User: Which surface does this nanobody (VHH) cover on Arabidopsis thaliana LPXK, a probable mitochondrial tetraacyldisaccharide 4'-kinase?

Target: IASSLYGVALQIRRSLYRYSLLQKHRLPVPVISVGNLSWGGNGKTPMVEYISQFLVDSGLTPLILTRGYAGGDEVKMLERHLRGGPVKIGVGANRAATAALFLDKYGCVDSSSLRSFFDLHERAQVWTISEKIGCIILDDGMQHWSLSRDLEIVMLNGLNPWGNGHLMPHGPLREPLLALERADVAVVHHVDLITKQSLRDIENMIQGFKKSIPIFYSKMVPKYLFDVKNARSHVALEALRCASVLCVSAIGSADAFVKSIEMTGAHYVDRLDFSDHHLFEAEDVETMSRRAKGLEHKSNCKPIIVVTEKDYDRDPEILKCLDSYTVLVLCSELQITPILETDVDSFNYTLMKALAAKFYVSS

Starting nanobody: QVQLVESGGGVVQPGRSLRLSCAASGFTFMEAAMAWYRQAPGKQRELVAFISMHGDITNYADSVKGRFTISRDNSKNTMYLQMNSLKPEDTAVYYCARVKFWETSGKYRTFDYWGQGTQVTVSS

Structure prediction before any mutation:
């Protein structure tokens, strides 16, 4: 019953925008929305980070707009990853109001400079406009209809793209699958964890709603580790080779995490799984120590404790209490693969072309 | 109706400690970031400390860093400021404020409600 009421509310909102009874705000810089149709595991936050870093490397300062929902651990992780660079992250419930305030505070890159930036024959002057905002990224923006966007990217969890097929709260869908018609680009995440037949089935479903939509694929690739006592340390994945490792996590994808550690060539891998989103407490640290001591006895070597970035960012200080053991955080990056797995430039080109279109409308 | 009520102020000697409390009502406390501001006589209000909705992000003015600790108890709708090693220059009226929009770097924030303030006086 609650899912049916939610569905009716969505239809009312759609009708209000369709008949122009609610208006969309237009912003003076390109707007990219990264969103999803269902909750959980679809790669949204890594994609926001990827696009942000790509824009920075290209010479534009992005503003990420987020609500900071669900305890803020994803906002905290984004801040840690993007710290020291020019990216701005604004938190507020009203995305349009937040955008306006930040554009007023920091300024925005003017349209002639943006046009020059997107022209492949001219490069933007990064050093002259580094503080001005050149692009806005809506984190979890698909359901936020009050802002006009120039590119709608929809993330799908390849392991469970549709859930049970029902809207919230009965199922995980935030909108009917017909909402895929609004997407400009679809990205299937965790492509490395599903069969080729599953992937074809997902592609066919997406194309059933929008035939010509570009579809890209993504996965998380381990890159390095860092010590919880020195977050600036970079430890090569090879440090886990032939080691005894205790994997500790409170995430929905613990199996994928453990498999990533096993692929490093670790000699012995044990695991301690907590429920998703569990906040570690002093008792949990004692449990980790006891488990590590047991593994030490069994393997005759001192194990390395490895946690996920999400678990670290929830409470970095509690993990430092494991004085007797090395505690490392596994850091992974989003890798985007088109149908031909080596064509990352095709996604980046698609992104830039869509943003450039904002500035090449004929008069 | 949004209400923010500060308490715990008083007169103390330099080097001593005080703990301020801000009782919040009229809104969903756990969904709002909060801050402490202070205003010394003849001066503009200045930020003292900021705390995000769940307490996972905090920021402090350089003048109080290491001496003051902001915290919150969302079950009691209360924010706290533990003020240690107090100095005469900490003398001010301390205000509880609700944050409307904020930047994670701490460089930009906006506020929509303030309390009435509580006086803290540090003198020998």
């Amino acid at each position: 019953i609650a899912s049916s009421l939610y569905g009716v509310a969505l239809q009312i909102r759609r009708s209000l925008y369709r008949y122009s009874l609610l208006q969309k705000h237009r912003l003076p810089v390109p707007v990219i929305s990264v969103g999803n149709l269902s909750w959980g595991g679809n790669g949204k936050t890594p994609m926001v980070e990827y696009i942000s870093q790509f824009l920075v490397d290209s010479g534009l300062t992005p503003l990420i707009l987020t609500r900071g929902y669900a305890g803020g651990d994803e906002v905290k992780m984004l801040e840690r990853h993007l710290r020291g660079g020019p990216v701005k992250i604004g938190v507020g419930a009203n995305r349009a109001a937040t955008a306006a305030l930040f554009l007023d505070k920091y300024g925005c890159v003017d349209s002639s400079s943006l046009r020059s930036f997107f022209d492949l024959h001219e490069r933007a002057q990064v050093w002259t406009i580094s503080e001005k905002i050149g692009c806005i990224i809506l984190d979890d923006g698909m359901q936020h209809w009050s802002l006009s966007r120039d590119l709608e990217i929809v993330m799908l969890n390849g392991l469970n793209p549709w859930g049970n097929g029902h809207l919230m709260p009965h199922g995980p869908l935030r909108e009917p699958l017909l909402a895929l018609e609004r997407a400009d680009v679809a990205v299937v995440h965790h492509v490395d964890l599903i069969t080729k037949q599953s992937l074809r089935d997902i592609e066919n479903m997406i194309q059933g709603f929008k035939k010509s939509i570009p579809i890209f694929y993504s996965k998380m690739v381990p890159k390095y580790l860092f010590d919880v006592k020195n977050a600036r340390s970079h430890v090569a994945l090879e440090a886990l080779r032939c080691a005894s490792v205790l994997c500790v996590s409170a995430i929905g994808s613990a199996d994928a995490f453990v498999k990533s550690i096993e692929m490093t060539g670790a000699h012995y891998v044990d695991r301690l799984d907590f429920s998703d989103h569990h906040l570690f407490e002093a008792e949990d640290v004692e449990t980790m120590s006891r488990r590590a001591k047991g593994l030490e006895h069994k393997s005759n070597c001192k194990p390395i404790i490895v946690v996920t970035e999400k678990d670290y960012d929830r409470d970095p200080e509690i993990l430092k209490c494991l004085d007797s053991y090395t505690v490392l955080v596994l850091c992974s990056e989003l890798q985007i693969t088109p149908i031909l797995e080596t064509d990352v430039d095709s996604f980046n080109y698609t992104l830039m072309k869509a943003l450039a279109a904002k500035f090449y409308v004929s008069s | 109706q949004v209400q923010l009520v500060e308490s715990g102020g008083g007169v103390v000697q330099p080097g001593r400690s005080l703990r301020l409390s801000c009782a919040a009502s009229g809104f969903t406390f756990m969904e709002a970031a909060m801050a402490w501001y202070r205003q010394a006589p003849g001066k503009q209000r200045e930020l003292v400390a900021f705390i995000s909705m769940h307490g996972d992000i905090t920021n402090y003015a350089d003048s109080v860093k290491g001496r003051f600790t902001i915290s919150r108890d969302n079950s009691k709708n209360t924010m706290y400021l533990q003020m240690n090693s107090l100095k005469p220059e900490d003398t001010a009226v301390y205000y509880c404020a609700r944050v409307k929009f904020w930047e994670t770097s701490g460089k930009y924030r906006t506020f929509d409600y303030w309390g009435q303030g509580t006086q803290v006086t540090v003198s020998s």

Expert: It covers the target's loop around G68, the helix bearing K76 and E79, a strand including I89 and V91, and a helical face from A97 to Y106. CDR2 meets the loop and K76, while CDR3 pairs with the strand and rests on the helical face. Numbering is sequential along each chain and follows no antibody scheme. Every structure and binding outcome here is computed, not measured.

User: What happens with F to H at position 101 and T to W at position 104?

Expert: Binder F101 rests against target G92, A97, T98 and L101. Binder T104 touches target E79 and I89, sharing a backbone hydrogen bond with the latter. The pair is predicted to be deleterious, and the parent sequence stays. No reliable pose emerges. Histidine may be too polar, or tryptophan too bulky beside the strand.

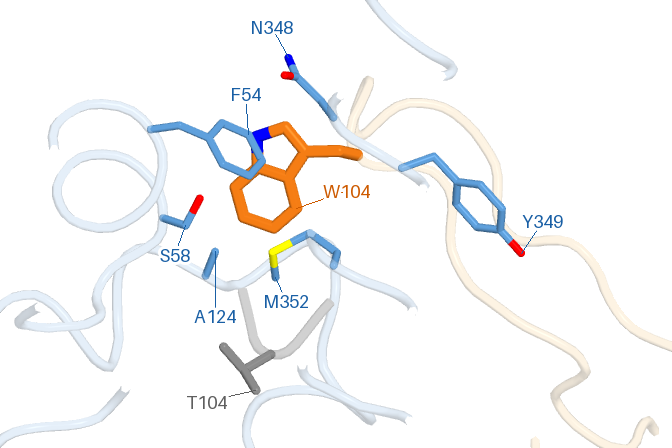
T to W at position 104, with the parent overlaid on the new pose, the old side chain gray, the new one orange, and target residues including F54 and Y349 blue. The close-ups each come from a single predicted structure, whose polar contacts are dashed; the description keeps to bonds found in a majority of the models.

User: How about M to Q at position 53 with W to L at position 102?

Expert: Binder M53 touches target G68, while binder W102 lies against target V91 and pairs with its backbone. Computed binding goes down, so neither replacement is kept. The mutant's placement is uncertain. The large ring may support the strand pairing, though position 53 could also contribute.

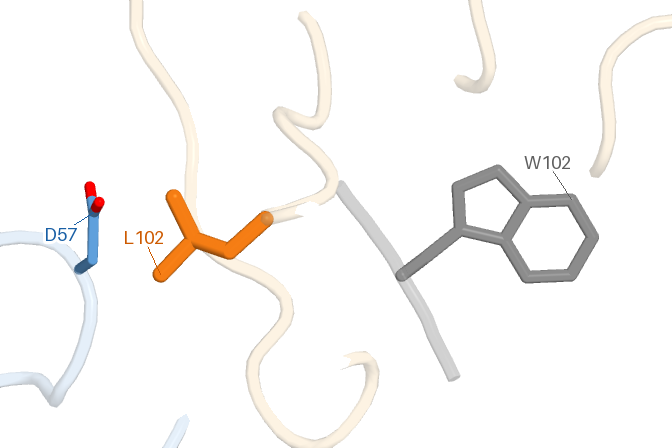
W to L at position 102 near target D57, with the parent overlaid on the new pose.

User: And M to E at position 53 with H to G at position 54?

Expert: Next to M53 and its contact with target G68, binder H54 touches target G71 and hydrogen-bonds to its backbone. This mutant is expected to help and becomes the parent sequence. E53 only grazes target R67, G68 and V91, and G54 has no stable partner, so the contacts do not explain the gain. Glycine might let the CDR2 turn relax.

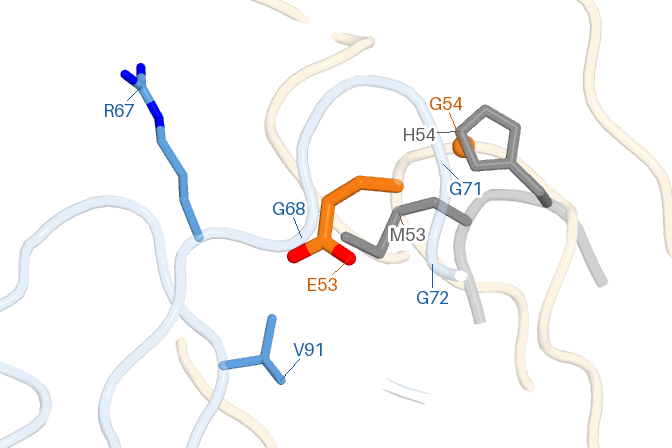
M to E at position 53 and H to G at position 54, with target R67, G68, G71 and V91.

User: What does G to E at position 54 do?

Expert: Binder G54 has no lasting contact with the target. Predicted affinity is far lower with glutamate, so glycine stays. There is no dependable pose, but a second negative charge beside binder E53, close to the target loop's carbonyls, is a plausible cause.

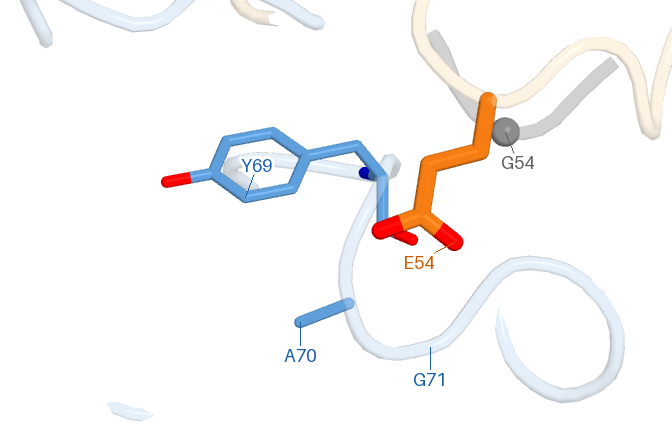
G to E at position 54, with target Y69, A70 and G71.

User: What about I to W at position 57 and F to I at position 101?

Expert: Binder I57 touches target K76, and binder F101 lies against target G92, N94, A97, T98 and L101. Computed binding goes up sharply, and both replacements carry forward. W57 spreads across target V75, K76 and E79. I101 sits on target T98, L101 and F102, and binder Y108 gains a hydrogen bond to the backbone of target L101. The broad indole probably covers one helix better while the branched isoleucine fits the other, but their contributions cannot be separated.

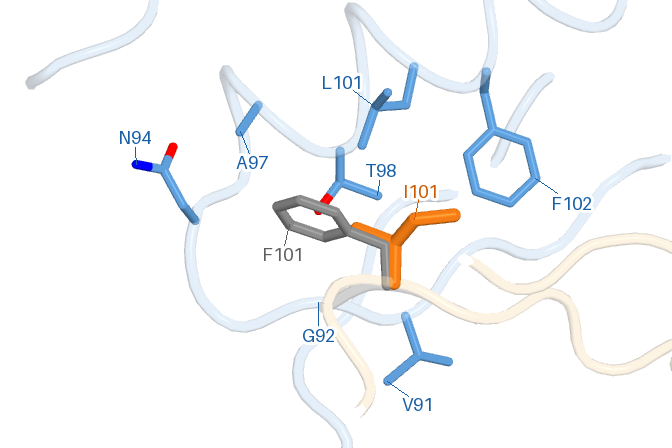
F to I at position 101, with target residues including G92, T98, L101 and F102.

User: How does I to Y at position 101 fare with T to D at position 110?

Expert: Binder I101 contacts target T98, L101 and F102, while binder T110 just brushes that leucine. The combination is expected to hurt and is dropped. Y101 takes up the earlier phenylalanine's contacts, and D110 presses against target L101. Binder K100 loses its packing on that leucine, Y108 its hydrogen bond there, and E53 its contact with target G68. A ring at 101 may fit less well, or aspartate may suit the nonpolar surface poorly.

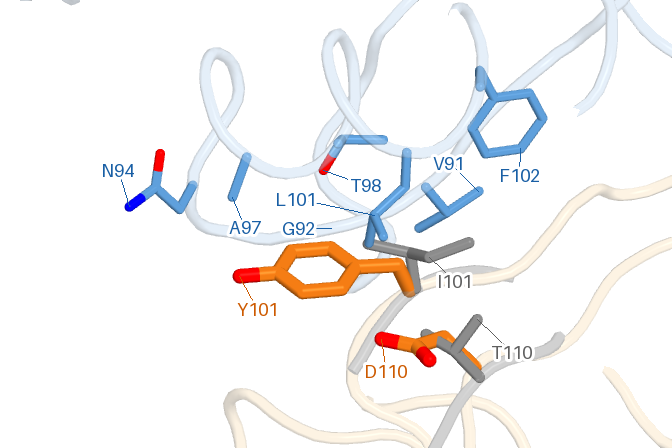
I to Y at position 101 and T to D at position 110, with target residues including N94, T98 and L101.

User: Suppose the mutant has W to I at position 57 and E to Q at position 103?

Expert: Binder W57 covers target V75, K76 and E79. Binder E103 lies against target F102 and Y106, hydrogen-bonding to the tyrosine. The prediction is strongly deleterious, leaving the parent sequence in place. No trustworthy pose results. Less helix coverage could matter, as could exchanging a charged hydrogen-bond acceptor for a neutral amide.

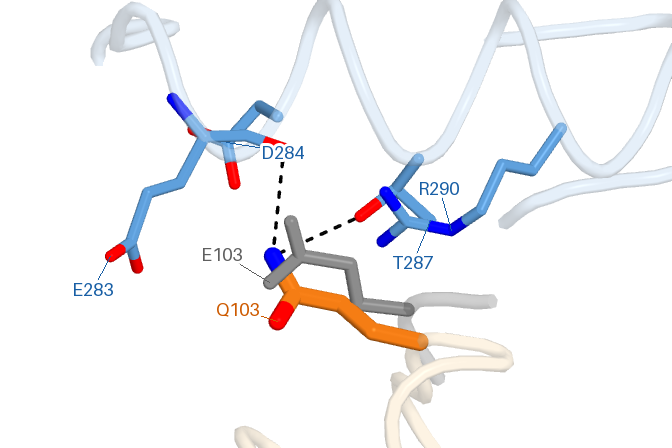
E to Q at position 103 near target E283, D284, T287 and R290, with the parent overlaid on the new pose.

User: What follows from E to Y at position 53 and D to V at position 56?

Expert: In the current parent sequence, E53 touches target G68 and Y69, and D56 meets target K76 through packing and a backbone hydrogen bond. Predicted affinity is lower, so both acids stay. Y53 hydrogen-bonds to the backbone of target R67, and binder S52 to that of G71, while V56 keeps the K76 contacts and adds target D73. However, binder E31 loses its salt bridge to target R67, and binder M30 leaves target Y69. These losses, or removing negative charge near K76, may outweigh the additions.

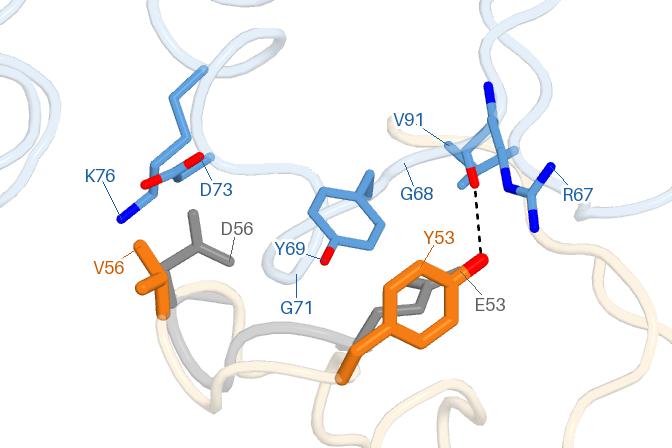
E to Y at position 53 and D to V at position 56, with target residues including R67, Y69, D73 and K76.

User: And D to H at position 56 with T to L at position 110?

Expert: Binder D56 holds target K76, and binder T110 skims target L101. Computed binding goes down, and the parent sequence is unchanged. H56 keeps the K76 contacts and adds target G71, L110 remains marginal, and binder I101 reaches target A97. Binder M30 loses target Y69, while K100's packing and Y108's hydrogen bond to target L101 disappear. Aspartate's charge may complement the lysine better, although position 110 could share the blame.

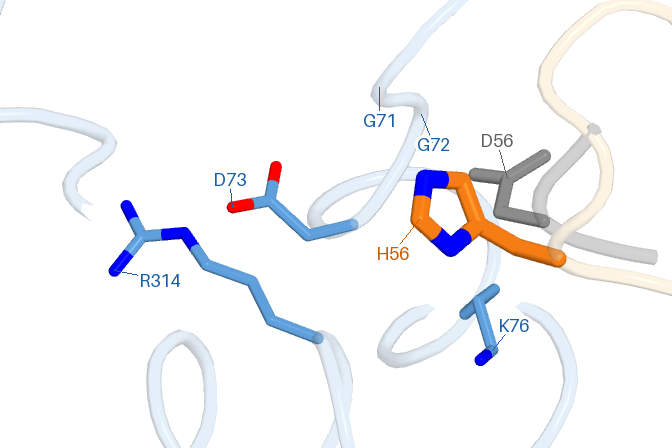
D to H at position 56, with target residues including G71, D73 and K76.

User: What about A to Y at position 32 and T to V at position 110?

Expert: Binder A32 has no consistent partner, and T110 only grazes target L101. The pair is predicted to be beneficial and enters the parent sequence. Y32 reaches target A93, binder T104 picks up packing against target E79, and V110 makes no stable contact. Tyrosine plausibly fills a gap that alanine cannot span, though valine might help by shaping CDR3.

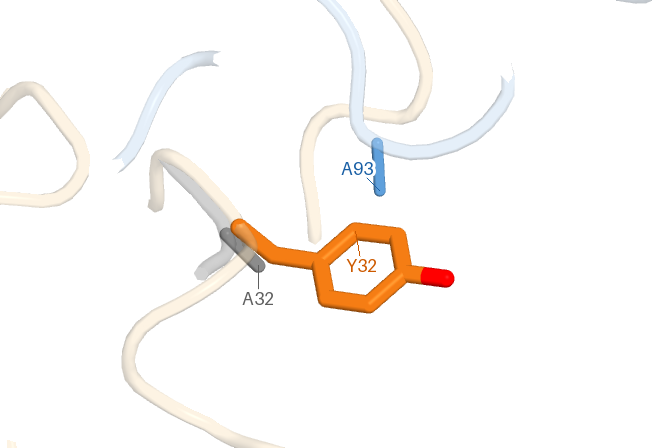
A to Y at position 32, with target A93.

User: How do G to N at position 54 and K to M at position 100 compare?

Expert: Binder G54 now lightly brushes target G68, and binder K100 rests on target L101. The mutant is predicted to be neutral and is not carried forward. N54 hydrogen-bonds to the backbones of target G68 and Y69, M100 keeps the leucine contact, and binder K107 gains a salt bridge to target E131. Methionine probably mimics lysine's nonpolar stem, and the new polar bonds may only repay the cost of displacing water.

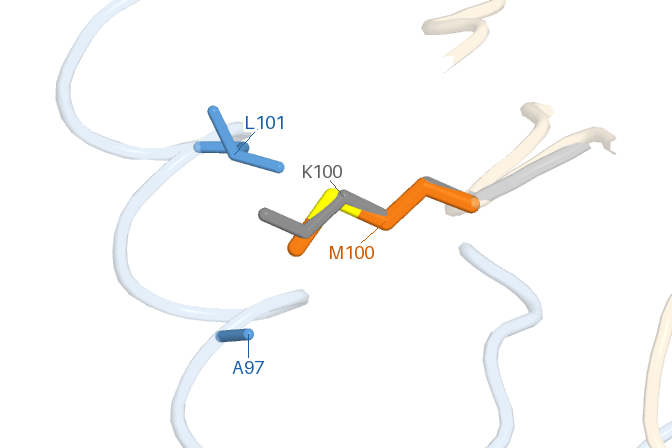
K to M at position 100, with target A97 and L101.

User: What does E to Y at position 103 do alone?

Expert: Binder E103 contacts target F102 and Y106, with a hydrogen bond to the latter. Tyrosine is expected to hurt badly, so glutamate remains. The binder cannot be placed reliably. The site seems to prefer a carboxylate, which also fits the earlier mutant containing glutamine.

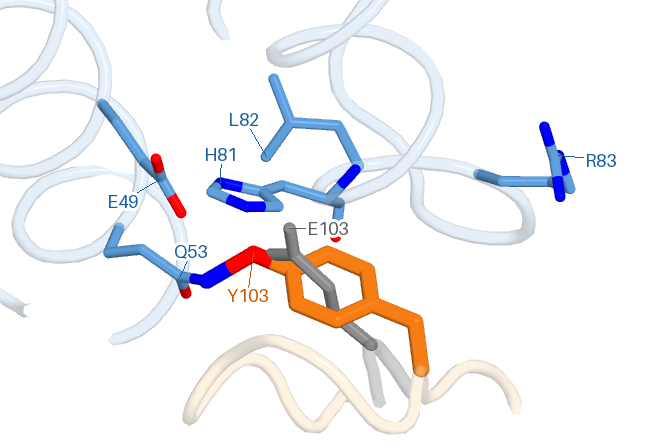
E to Y at position 103 near target residues including E49, H81 and R83, with the parent overlaid on the new pose.

User: And T to N at position 104 with V to T at position 110?

Expert: Binder T104 touches target E79 and pairs with target I89, whereas V110 has no regular partner. Predicted affinity is much lower, and neither replacement is adopted. The pose is uncertain. Since earlier parents accommodate threonine at 110, position 104 is the likelier cause, perhaps because its branched threonine favors a strand shape.

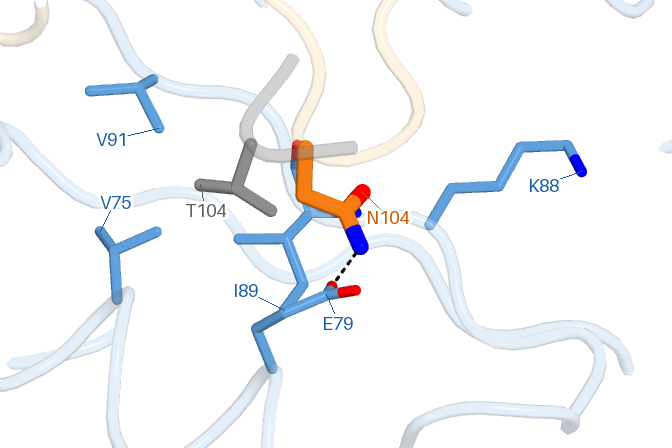
T to N at position 104, with target residues including E79, I89 and V91.

User: What happens with W to V at position 102 and Y to M at position 108?

Expert: Binder W102 pairs with target V91. Binder Y108 covers target L101, F102 and K105 and hydrogen-bonds to the leucine's backbone. Computed binding falls steeply, so both aromatics stay. No convincing pose appears. Valine offers less surface and methionine lacks the hydroxyl, so either could be responsible.

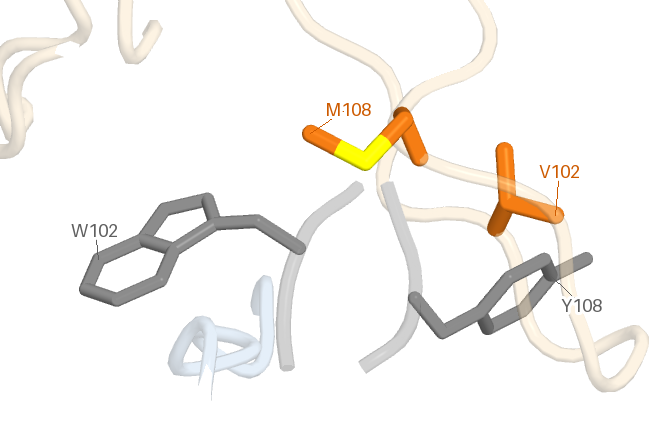
W to V at position 102 and Y to M at position 108, with the parent overlaid on the new pose.

User: Which sequence ranks highest, and what does this target want from a binder?

Expert: The highest-ranked sequence is: QVQLVESGGGVVQPGRSLRLSCAASGFTFMEYAMAWYRQAPGKQRELVAFISEGGDWTNYADSVKGRFTISRDNSKNTMYLQMNSLKPEDTAVYYCARVKIWETSGKYRVFDYWGQGTQVTVSS

It differs from the start by Y32, E53, G54, W57, I101 and V110. Its predicted affinity is far higher, and its interface is modelled with confidence.

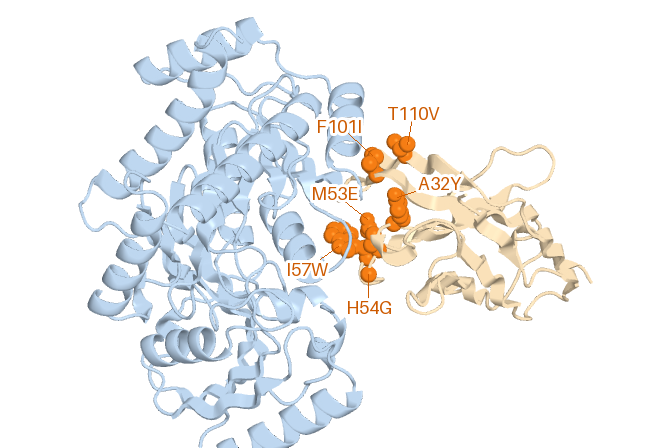
The whole complex, with the target pale blue, the binder pale orange, and side chains differing from the start as orange spheres.

The predictions favor a CDR3 that pairs with the target strand, using binder W102 at target V91 and binder T104 at target I89. Against the helical face, they favor a branched nonpolar residue at binder position 101, glutamate at 103 to bond with target Y106, and tyrosine at 108, with a long nonpolar stem at 100. Elsewhere on the binder, they favor aspartate at 56 and a broad aromatic at 57 around target K76, glutamate at 53 beside a small, uncharged 54, and tyrosine at 32 reaching target A93.

Most of these preferences rest on paired replacements. The clearest things to avoid are glutamate at binder position 54 and tyrosine at 103, each predicted to be strongly deleterious alone.